# Nanobody design against an N-acetyltransferase domain-containing protein

Target, an N-acetyltransferase domain-containing protein: MGDLEIRPTTAEDIPAVVAMLADDPLGARRESPDDLGPYLAAFERLRVDPNQHLVVAVRDGRVVGTLQLTIVPGLSRRGATRSIVEGVRIHRDERGGGLGTQLIEWAIDESRRQNCHLVQLTSDKTRTDAHRFYERLGFEASHTGFKLQL

Starting nanobody, numbered sequentially rather than by an antibody scheme: DVQLVESGGGLVQPGGSLRLSCAASGRTDNILVMGWFRQAPGKEREFIGAIMRIGGSTYYAVSEKGRFTISRDNSKNTLYLQMNSLRPEDTAVYYCAAKAGLNRAEREESYQYWGQGTLVTVSS

Folding the sequences together gives this model.
Amino acid sequence: MGDLEIRPTTAEDIPAVVAMLADDPLGARRESPDDLGPYLAAFERLRVDPNQHLVVAVRDGRVVGTLQLTIVPGLSRRGATRSIVEGVRIHRDERGGGLGTQLIEWAIDESRRQNCHLVQLTSDKTRTDAHRFYERLGFEASHTGFKLQL
Amino acid sequence: DVQLVESGGGLVQPGGSLRLSCAASGRTDNILVMGWFRQAPGKEREFIGAIMRIGGSTYYAVSEKGRFTISRDNSKNTLYLQMNSLRPEDTAVYYCAAKAGLNRAEREESYQYWGQGTLVTVSS
Repeated sequence: MGDLEIRPTTAEDIPAVVAMLADDPLGARRESPDDLGPYLAAFERLRVDPNQHLVVAVRDGRVVGTLQLTIVPGLSRRGATRSIVEGVRIHRDERGGGLGTQLIEWAIDESRRQNCHLVQLTSDKTRTDAHRFYERLGFEASHTGFKLQL
Repeated sequence: DVQLVESGGGLVQPGGSLRLSCAASGRTDNILVMGWFRQAPGKEREFIGAIMRIGGSTYYAVSEKGRFTISRDNSKNTLYLQMNSLRPEDTAVYYCAAKAGLNRAEREESYQYWGQGTLVTVSS
């Protein structure tokens, strides 16, 4: 019973997923764990989209991690498909134990199954521990991200 | 500061099986991917498959479907390549390799550490 399972997220997982998103200095400012309505509505849209893979990591019946993988078909580069990793969170009690690496390995494996040639992500410029983690795993900070608030 | 030693090569008849081993030692805590490559006489080195050391998932070259299996023994820090239904064209030097990043696991130039190779000869 100590084995890790990574599986598709269900509606019953959403409270735990949102709690993990909010348990974070940046997330605490932008997430509303006391109001699940917007999250459940978004989950219904994700659930039916074949290019959206929201997963949870489960240990001993508890949700201990989450990741969202988006498959992005493209026209450029002779029709290459890529994937985008977002929303990687590890339950506070499991941090430092290799779970983050296992989630990213899952994302890479799923990306290969989906015929992706590239896995990409972005990270807030202030999350220096996350930057070191992804660089150690082999990600390159090769591009600048721009955001325009609407 | 990582050493890799392959073993288990030798002469085998067509249709036979062979299991190669790769023992890793040294500072292996940063190694995330281990892989198997081979080089037949006069040819470029080719990727066989790799394993993600932490999660244990495996990835194989498209051409190696079904005959070769990669596994590991975490207690001995050892990687295995099980080769079944061997054919004369499988004759090659087989190499174990290791790398710190998860990127480009099929590319030999992405691997930092290499074993010396073990020769497999498939011949009657």

All structures and changes in binding were predicted by computation, and none was confirmed by measurement.

## CDR2 and CDR3 along the target helices

Probably, Y59→F with L102→K left the binder holding the target less tightly, according to the prediction. In the starting design, Y59 in CDR2 lay against target R112, while L102 in CDR3 touched target E105, I108 and L137 and shared a backbone hydrogen bond with L137. The mutant could not be placed reliably. A charge beside those hydrophobic side chains was a plausible cause, though the lost tyrosine hydroxyl may also have mattered.

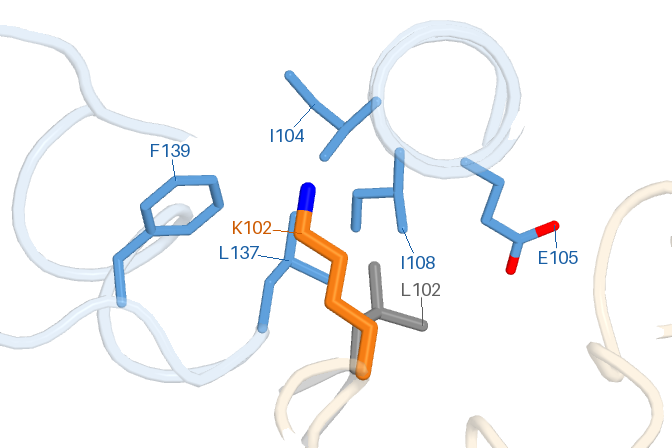
L102→K is overlaid on the starting pose, with the old side chain gray, the new one orange and target I104, E105, I108, L137 and F139 blue. The close-ups each come from a single predicted structure, whose polar contacts are dashed; the text goes by what most predictions agree on, which may be fewer bonds.

G55→S with A105→F likely favored complex formation, by a large predicted margin, and this mutant became the parent sequence. Position 55 in CDR2 kept its backbone hydrogen bond to target E105, and position 105 in CDR3 still only grazed target R112. Elsewhere, Y59 gained a hydrogen bond to target D109, L32 in CDR1 moved from target L137 to T101, and I54 lost contact with T101. The gain may have come from a reseating of the loops.

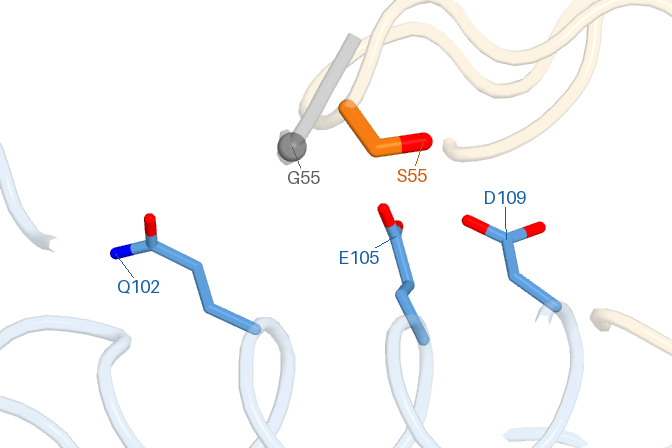
G55→S is shown with target Q102, E105 and D109.

The M52→Y mutant was built from the new parent sequence and was predicted to be the weaker binder. This CDR2 methionine had rested on target E105, and tyrosine reached D109 as well. L32 regained target L137, but Y59 lost its hydrogen bond to D109, suggesting that the rigid ring disturbed the polar contacts around that aspartate.

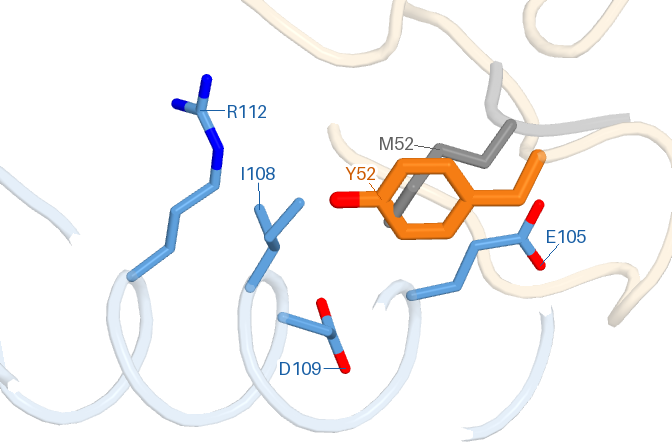
M52→Y is shown with target E105, I108, D109 and R112.

Pairing M52→Y with F105→I probably left the binder attached far less tightly, as modelled. No dependable complex emerged to show what became of their contacts with target E105 and R112. Since M52→Y alone had cost less, replacing the phenylalanine with a branched aliphatic side chain appeared to add to the damage.

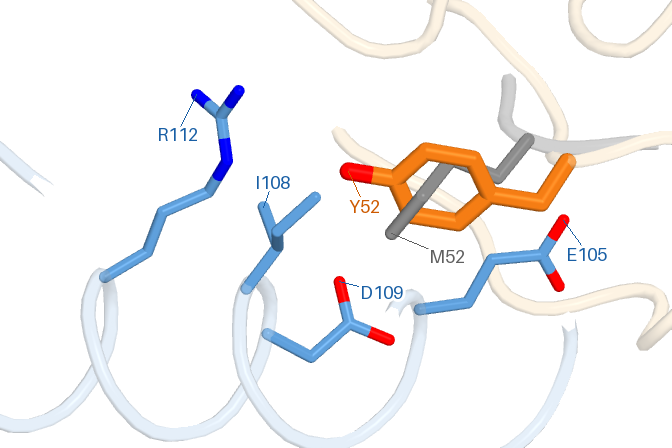
M52→Y in the double mutant is shown near target E105, I108, D109 and R112.

S57→R likely disfavored complex formation, and the computed loss was large. In the parent sequence, this CDR2 serine formed a hydrogen bond with target D109; the mutant had no well-defined binding position. Arginine can pair with aspartate, but it was perhaps too long for a space that suited a small hydroxyl.

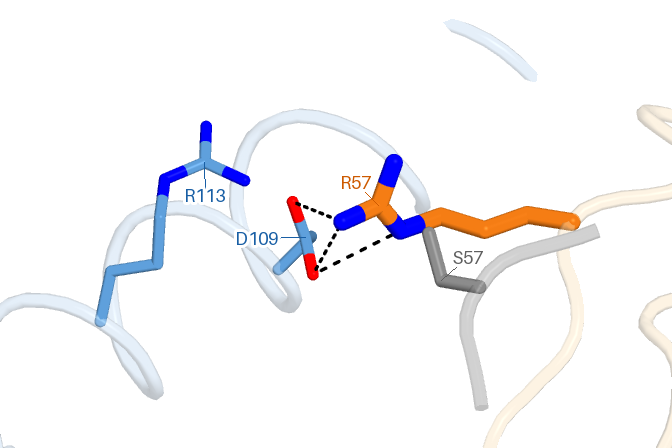
S57→R is shown with target D109 and R113.

The mutant carrying M52→F and N103→I, built from the same parent sequence, was predicted to be a much weaker binder. M52 had contacted target E105, whereas N103 in CDR3 only brushed target L137 and G138. The new geometry was uncertain. The result fitted a poor tolerance for rings at position 52, without excluding a cost from the isoleucine.

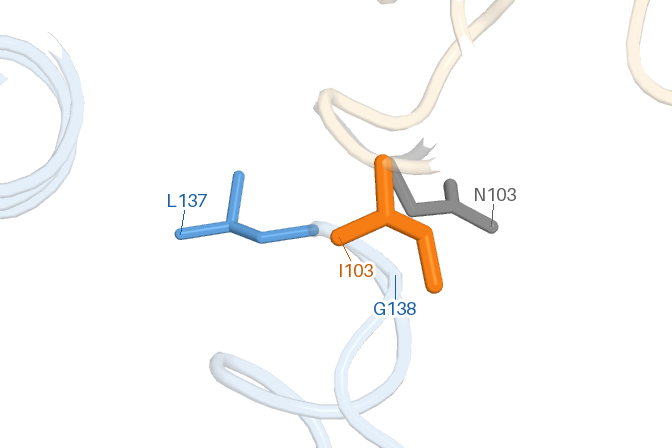
N103→I is overlaid on the parent pose beside target L137 and G138.

## Position 54 and the surrounding loops

I54→Y probably tightened binding, by the prediction, and was carried into the parent sequence. Isoleucine at this CDR2 position had touched only target Q102. Tyrosine spread across target T101, Q102 and E105 and made a backbone hydrogen bond to E105, while neighboring S55 gained a hydrogen bond to target D109. The broad ring seemed to cover the helix surface and settle the loop against it.

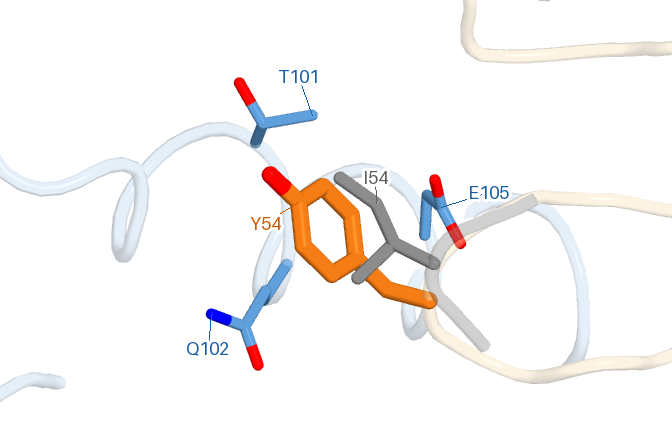
I54→Y is shown with target T101, Q102 and E105.

Y59→H with G101→V likely disfavored the modelled complex. Histidine stayed against target R112 and formed a hydrogen bond with it, but gave up the bond to target D109. In CDR3, valine made firmer contact with target L137 and G138 than glycine had, while N103 lost G138. The added packing may have been too little to offset the lost interactions.

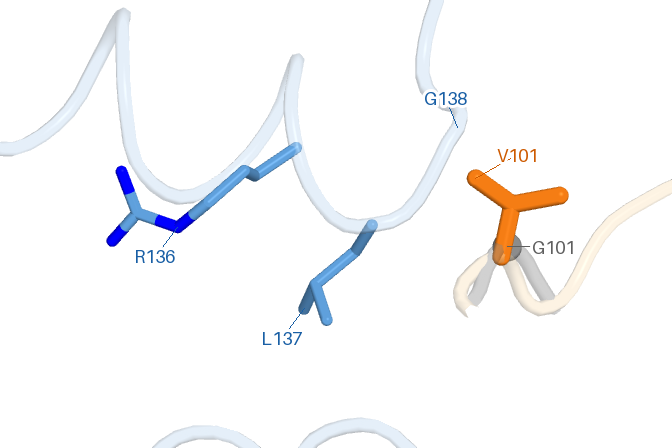
G101→V is shown with target R136, L137 and G138.

Made from the parent sequence, the mutant with Y54→L and A100→E was the weaker predicted binder. Leucine retained only the packing against target E105, losing T101, Q102 and the backbone hydrogen bond. In CDR3, A100 had skimmed target R136 and L137, and glutamate skimmed only R136. Binder E106 gained a salt bridge to target R112, which apparently did not make up for the smaller footprint.

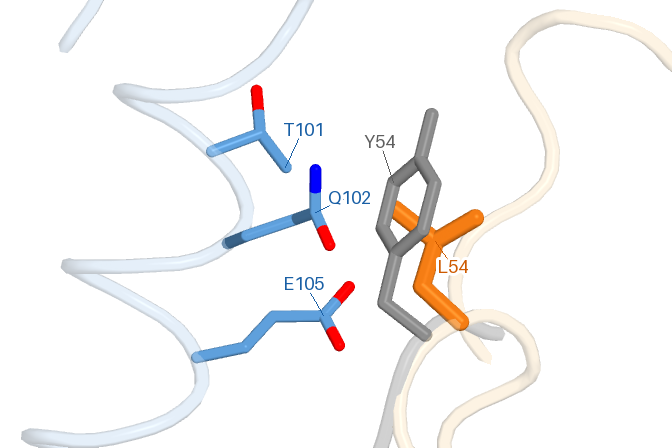
Y54→L is shown with target T101, Q102 and E105.

V33→I with Y54→I probably left the binder gripping less tightly, as computed. Position 33 in CDR1 had no lasting target contact in either form. Isoleucine at 54 scarcely reached target Q102 and E105, and S55 lost its bond to target D109, although binder E106 again paired with target R112. Removal of the tyrosine was the likelier explanation.

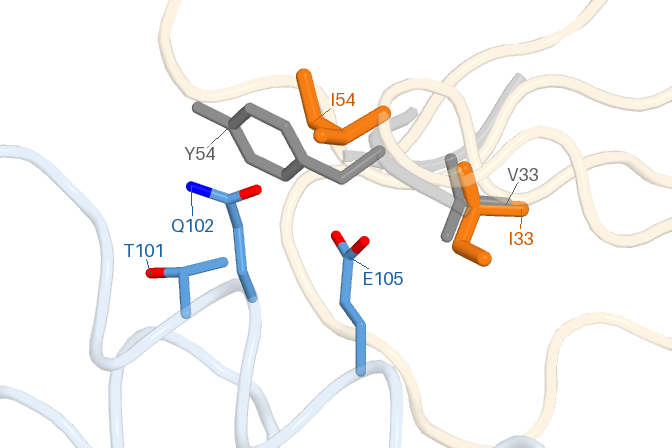
Y54→I and V33→I are shown with target T101, Q102 and E105.

## Contacts from target T101 to R112

M52→R with S57→G was predicted to disfavor complex formation strongly. In the parent sequence, M52 now lay across target E105, I108 and D109, and S57 bonded to D109. No trustworthy arrangement was found for the mutant. Despite the nearby acids, arginine may have been a poor replacement over hydrophobic I108, and glycine removed the serine hydroxyl.

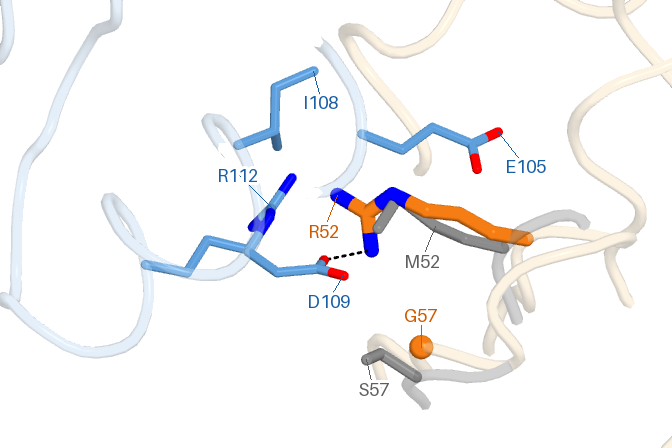
M52→R and S57→G are shown with target E105, I108, D109 and R112.

The mutant combining M52→K and Y59→H came from the same parent sequence and was computed to be far weaker, with its placement unresolved. Both original residues had contacted target D109, with M52 also covering target E105 and I108 and Y59 leaning on target R112. As with arginine, a positive charge at 52 brought no evident benefit, though histidine could have shared the blame.

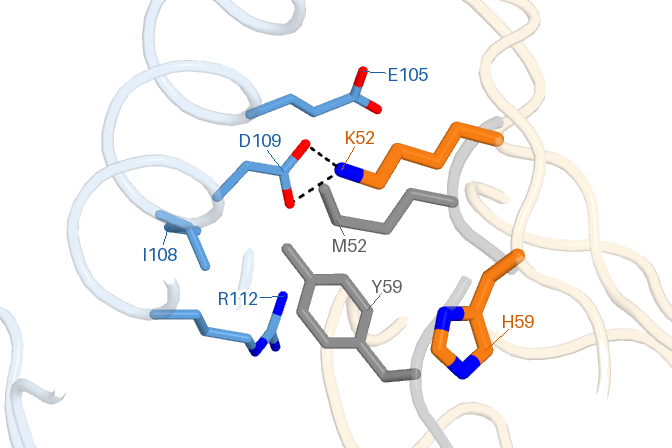
M52→K and Y59→H are shown with target E105, I108, D109 and R112.

L32→H with Y54→T probably loosened binding greatly, and the prediction settled on no clear complex. L32 and Y54 had both rested on target T101, with the tyrosine extending over Q102 and E105. A more polar residue at 32 and a much smaller one at 54 plausibly uncovered this end of the helix.

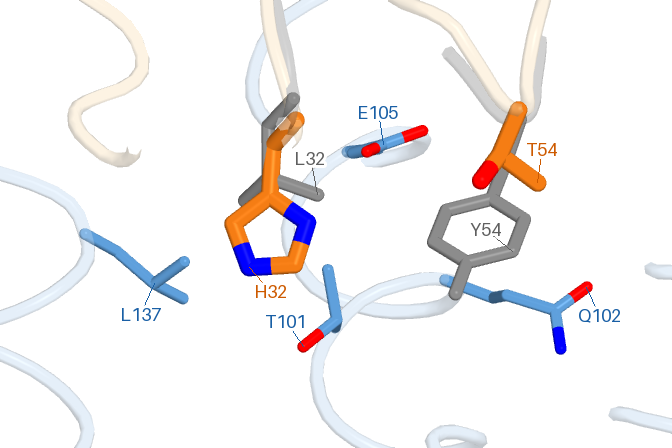
Y54→T and L32→H are shown with target T101, Q102, E105 and L137.

## The patch around target L137 and the neighboring helix

L102→H with F105→E likely worked heavily against complex formation, and the modelled mutant had no reliable orientation. L102 had bridged target E105, I108 and L137, and F105 lay against target R112 in this parent sequence. Glutamate might have paired with that arginine, but the result suggested that nonpolar surface was needed at one or both positions.

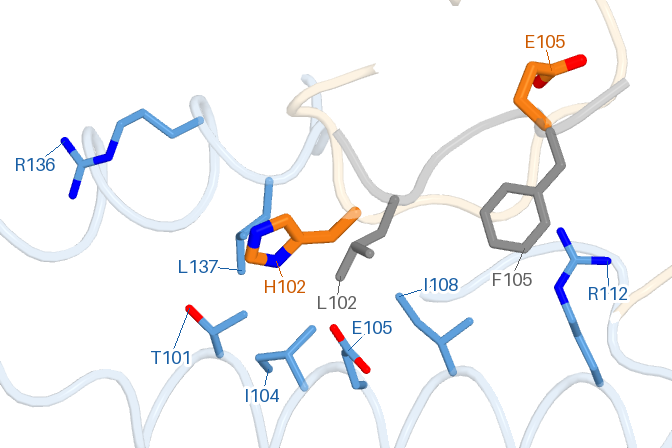
L102→H and F105→E are overlaid on the parent pose near target I104, E105, I108, R112 and L137.

M52→F and N103→I were combined again, now in the parent sequence containing Y54, and the mutant was a far weaker predicted binder. M52 had spanned target E105, I108 and D109, and N103 had touched target G138. Their replacements could not be located with confidence. The added contacts of Y54 evidently did not make this pair tolerable.

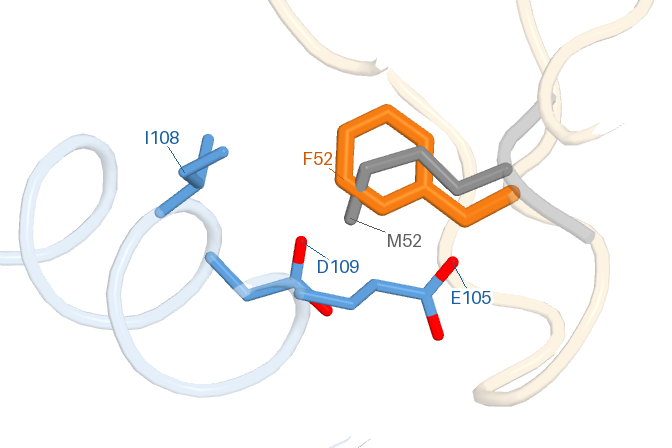
M52→F is shown with target E105, I108 and D109.

A100→E with G101→R probably left the binder holding more tightly, as predicted, and both entered the parent sequence. Arginine settled against target L137 and G138, which glycine had only brushed, while glutamate hardly touched target R136 and N103 lost G138. Valine at 101 had made similar contacts, and A100→E had appeared before, each in a losing pair. The contacts therefore did not fully explain the gain, and neither substitution could be credited alone.

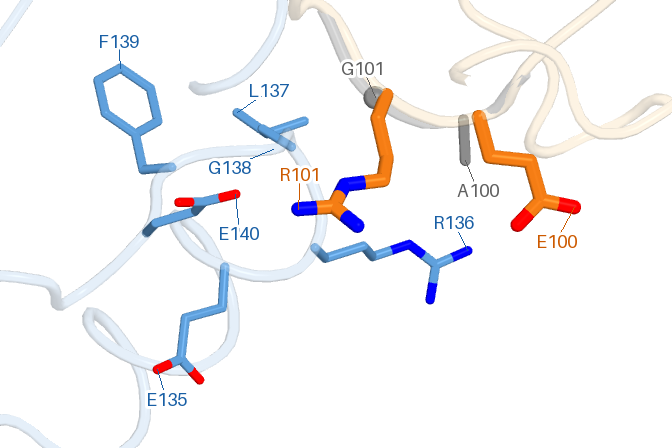
G101→R and A100→E are shown with target E135 through E140.

Y54→V likely disfavored complex formation, with a large computed loss. Valine kept target Q102 and E105 but lost T101 and the backbone hydrogen bond. L32 also left target T101, M52 left target I108, and S55 traded its bond to target D109 for further contacts with E105. This single substitution gave the clearest sign that the tyrosine helped position its neighbors.

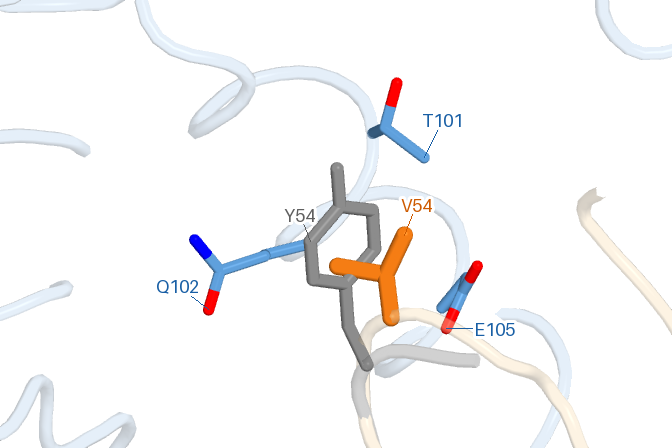
Y54→V is shown with target T101, Q102 and E105.

The F105→D mutant was built from the parent sequence and was predicted to be much the weaker binder, with no credible bound arrangement. Phenylalanine had only grazed target R112 here, too light a contact to explain the loss. The ring may instead have supported the shape of CDR3, which a short, charged side chain might not preserve.

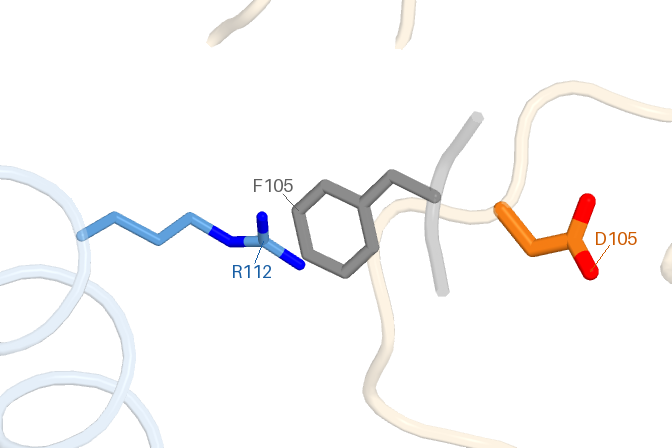
F105→D is shown with target R112.

## The whole interface

The best design carried I54→Y, G55→S, A100→E, G101→R and A105→F. It was predicted to bind far better than the start, with a confidently modelled interface.

Final nanobody: DVQLVESGGGLVQPGGSLRLSCAASGRTDNILVMGWFRQAPGKEREFIGAIMRYSGSTYYAVSEKGRFTISRDNSKNTLYLQMNSLRPEDTAVYYCAAKERLNRFEREESYQYWGQGTLVTVSS

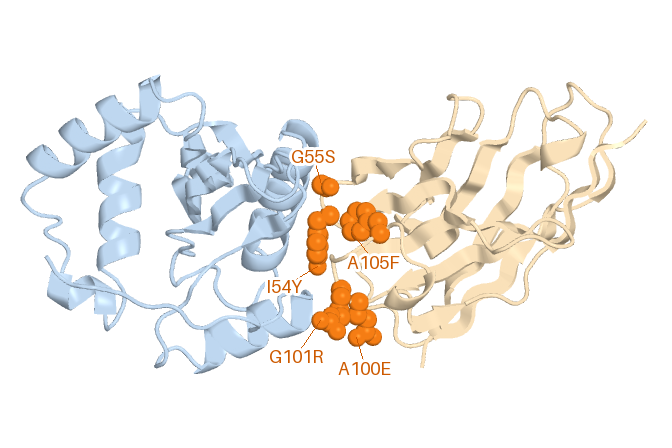
The final complex is shown with the target pale blue, the binder pale orange and the side chains that differ from the start as orange spheres.

The predictions favored a CDR2 fitted closely to the target helix running from T101 to R112. That meant tyrosine at 54 over target T101, Q102 and E105, flexible methionine at 52 over target E105 and I108, and hydroxyl-bearing S55, S57 and Y59 bonded to target D109. Leucine at 32 added cover on target T101. In CDR3, they favored leucine at 102 between target I108 and L137, the E100 and R101 pair beside target R136 to G138, and phenylalanine at 105, with binder E106 forming a salt bridge to target R112.

The predictions argued against smaller side chains at 54, rings or positive charges at 52, arginine at 57 and acids at 105. Mutants that replaced Y59 or put a polar residue at 102 also fared worse, though always alongside a second substitution. Side-chain shape and the hydrogen bonds around target D109 appeared to be better guides than simply placing an opposite charge near a charged target residue.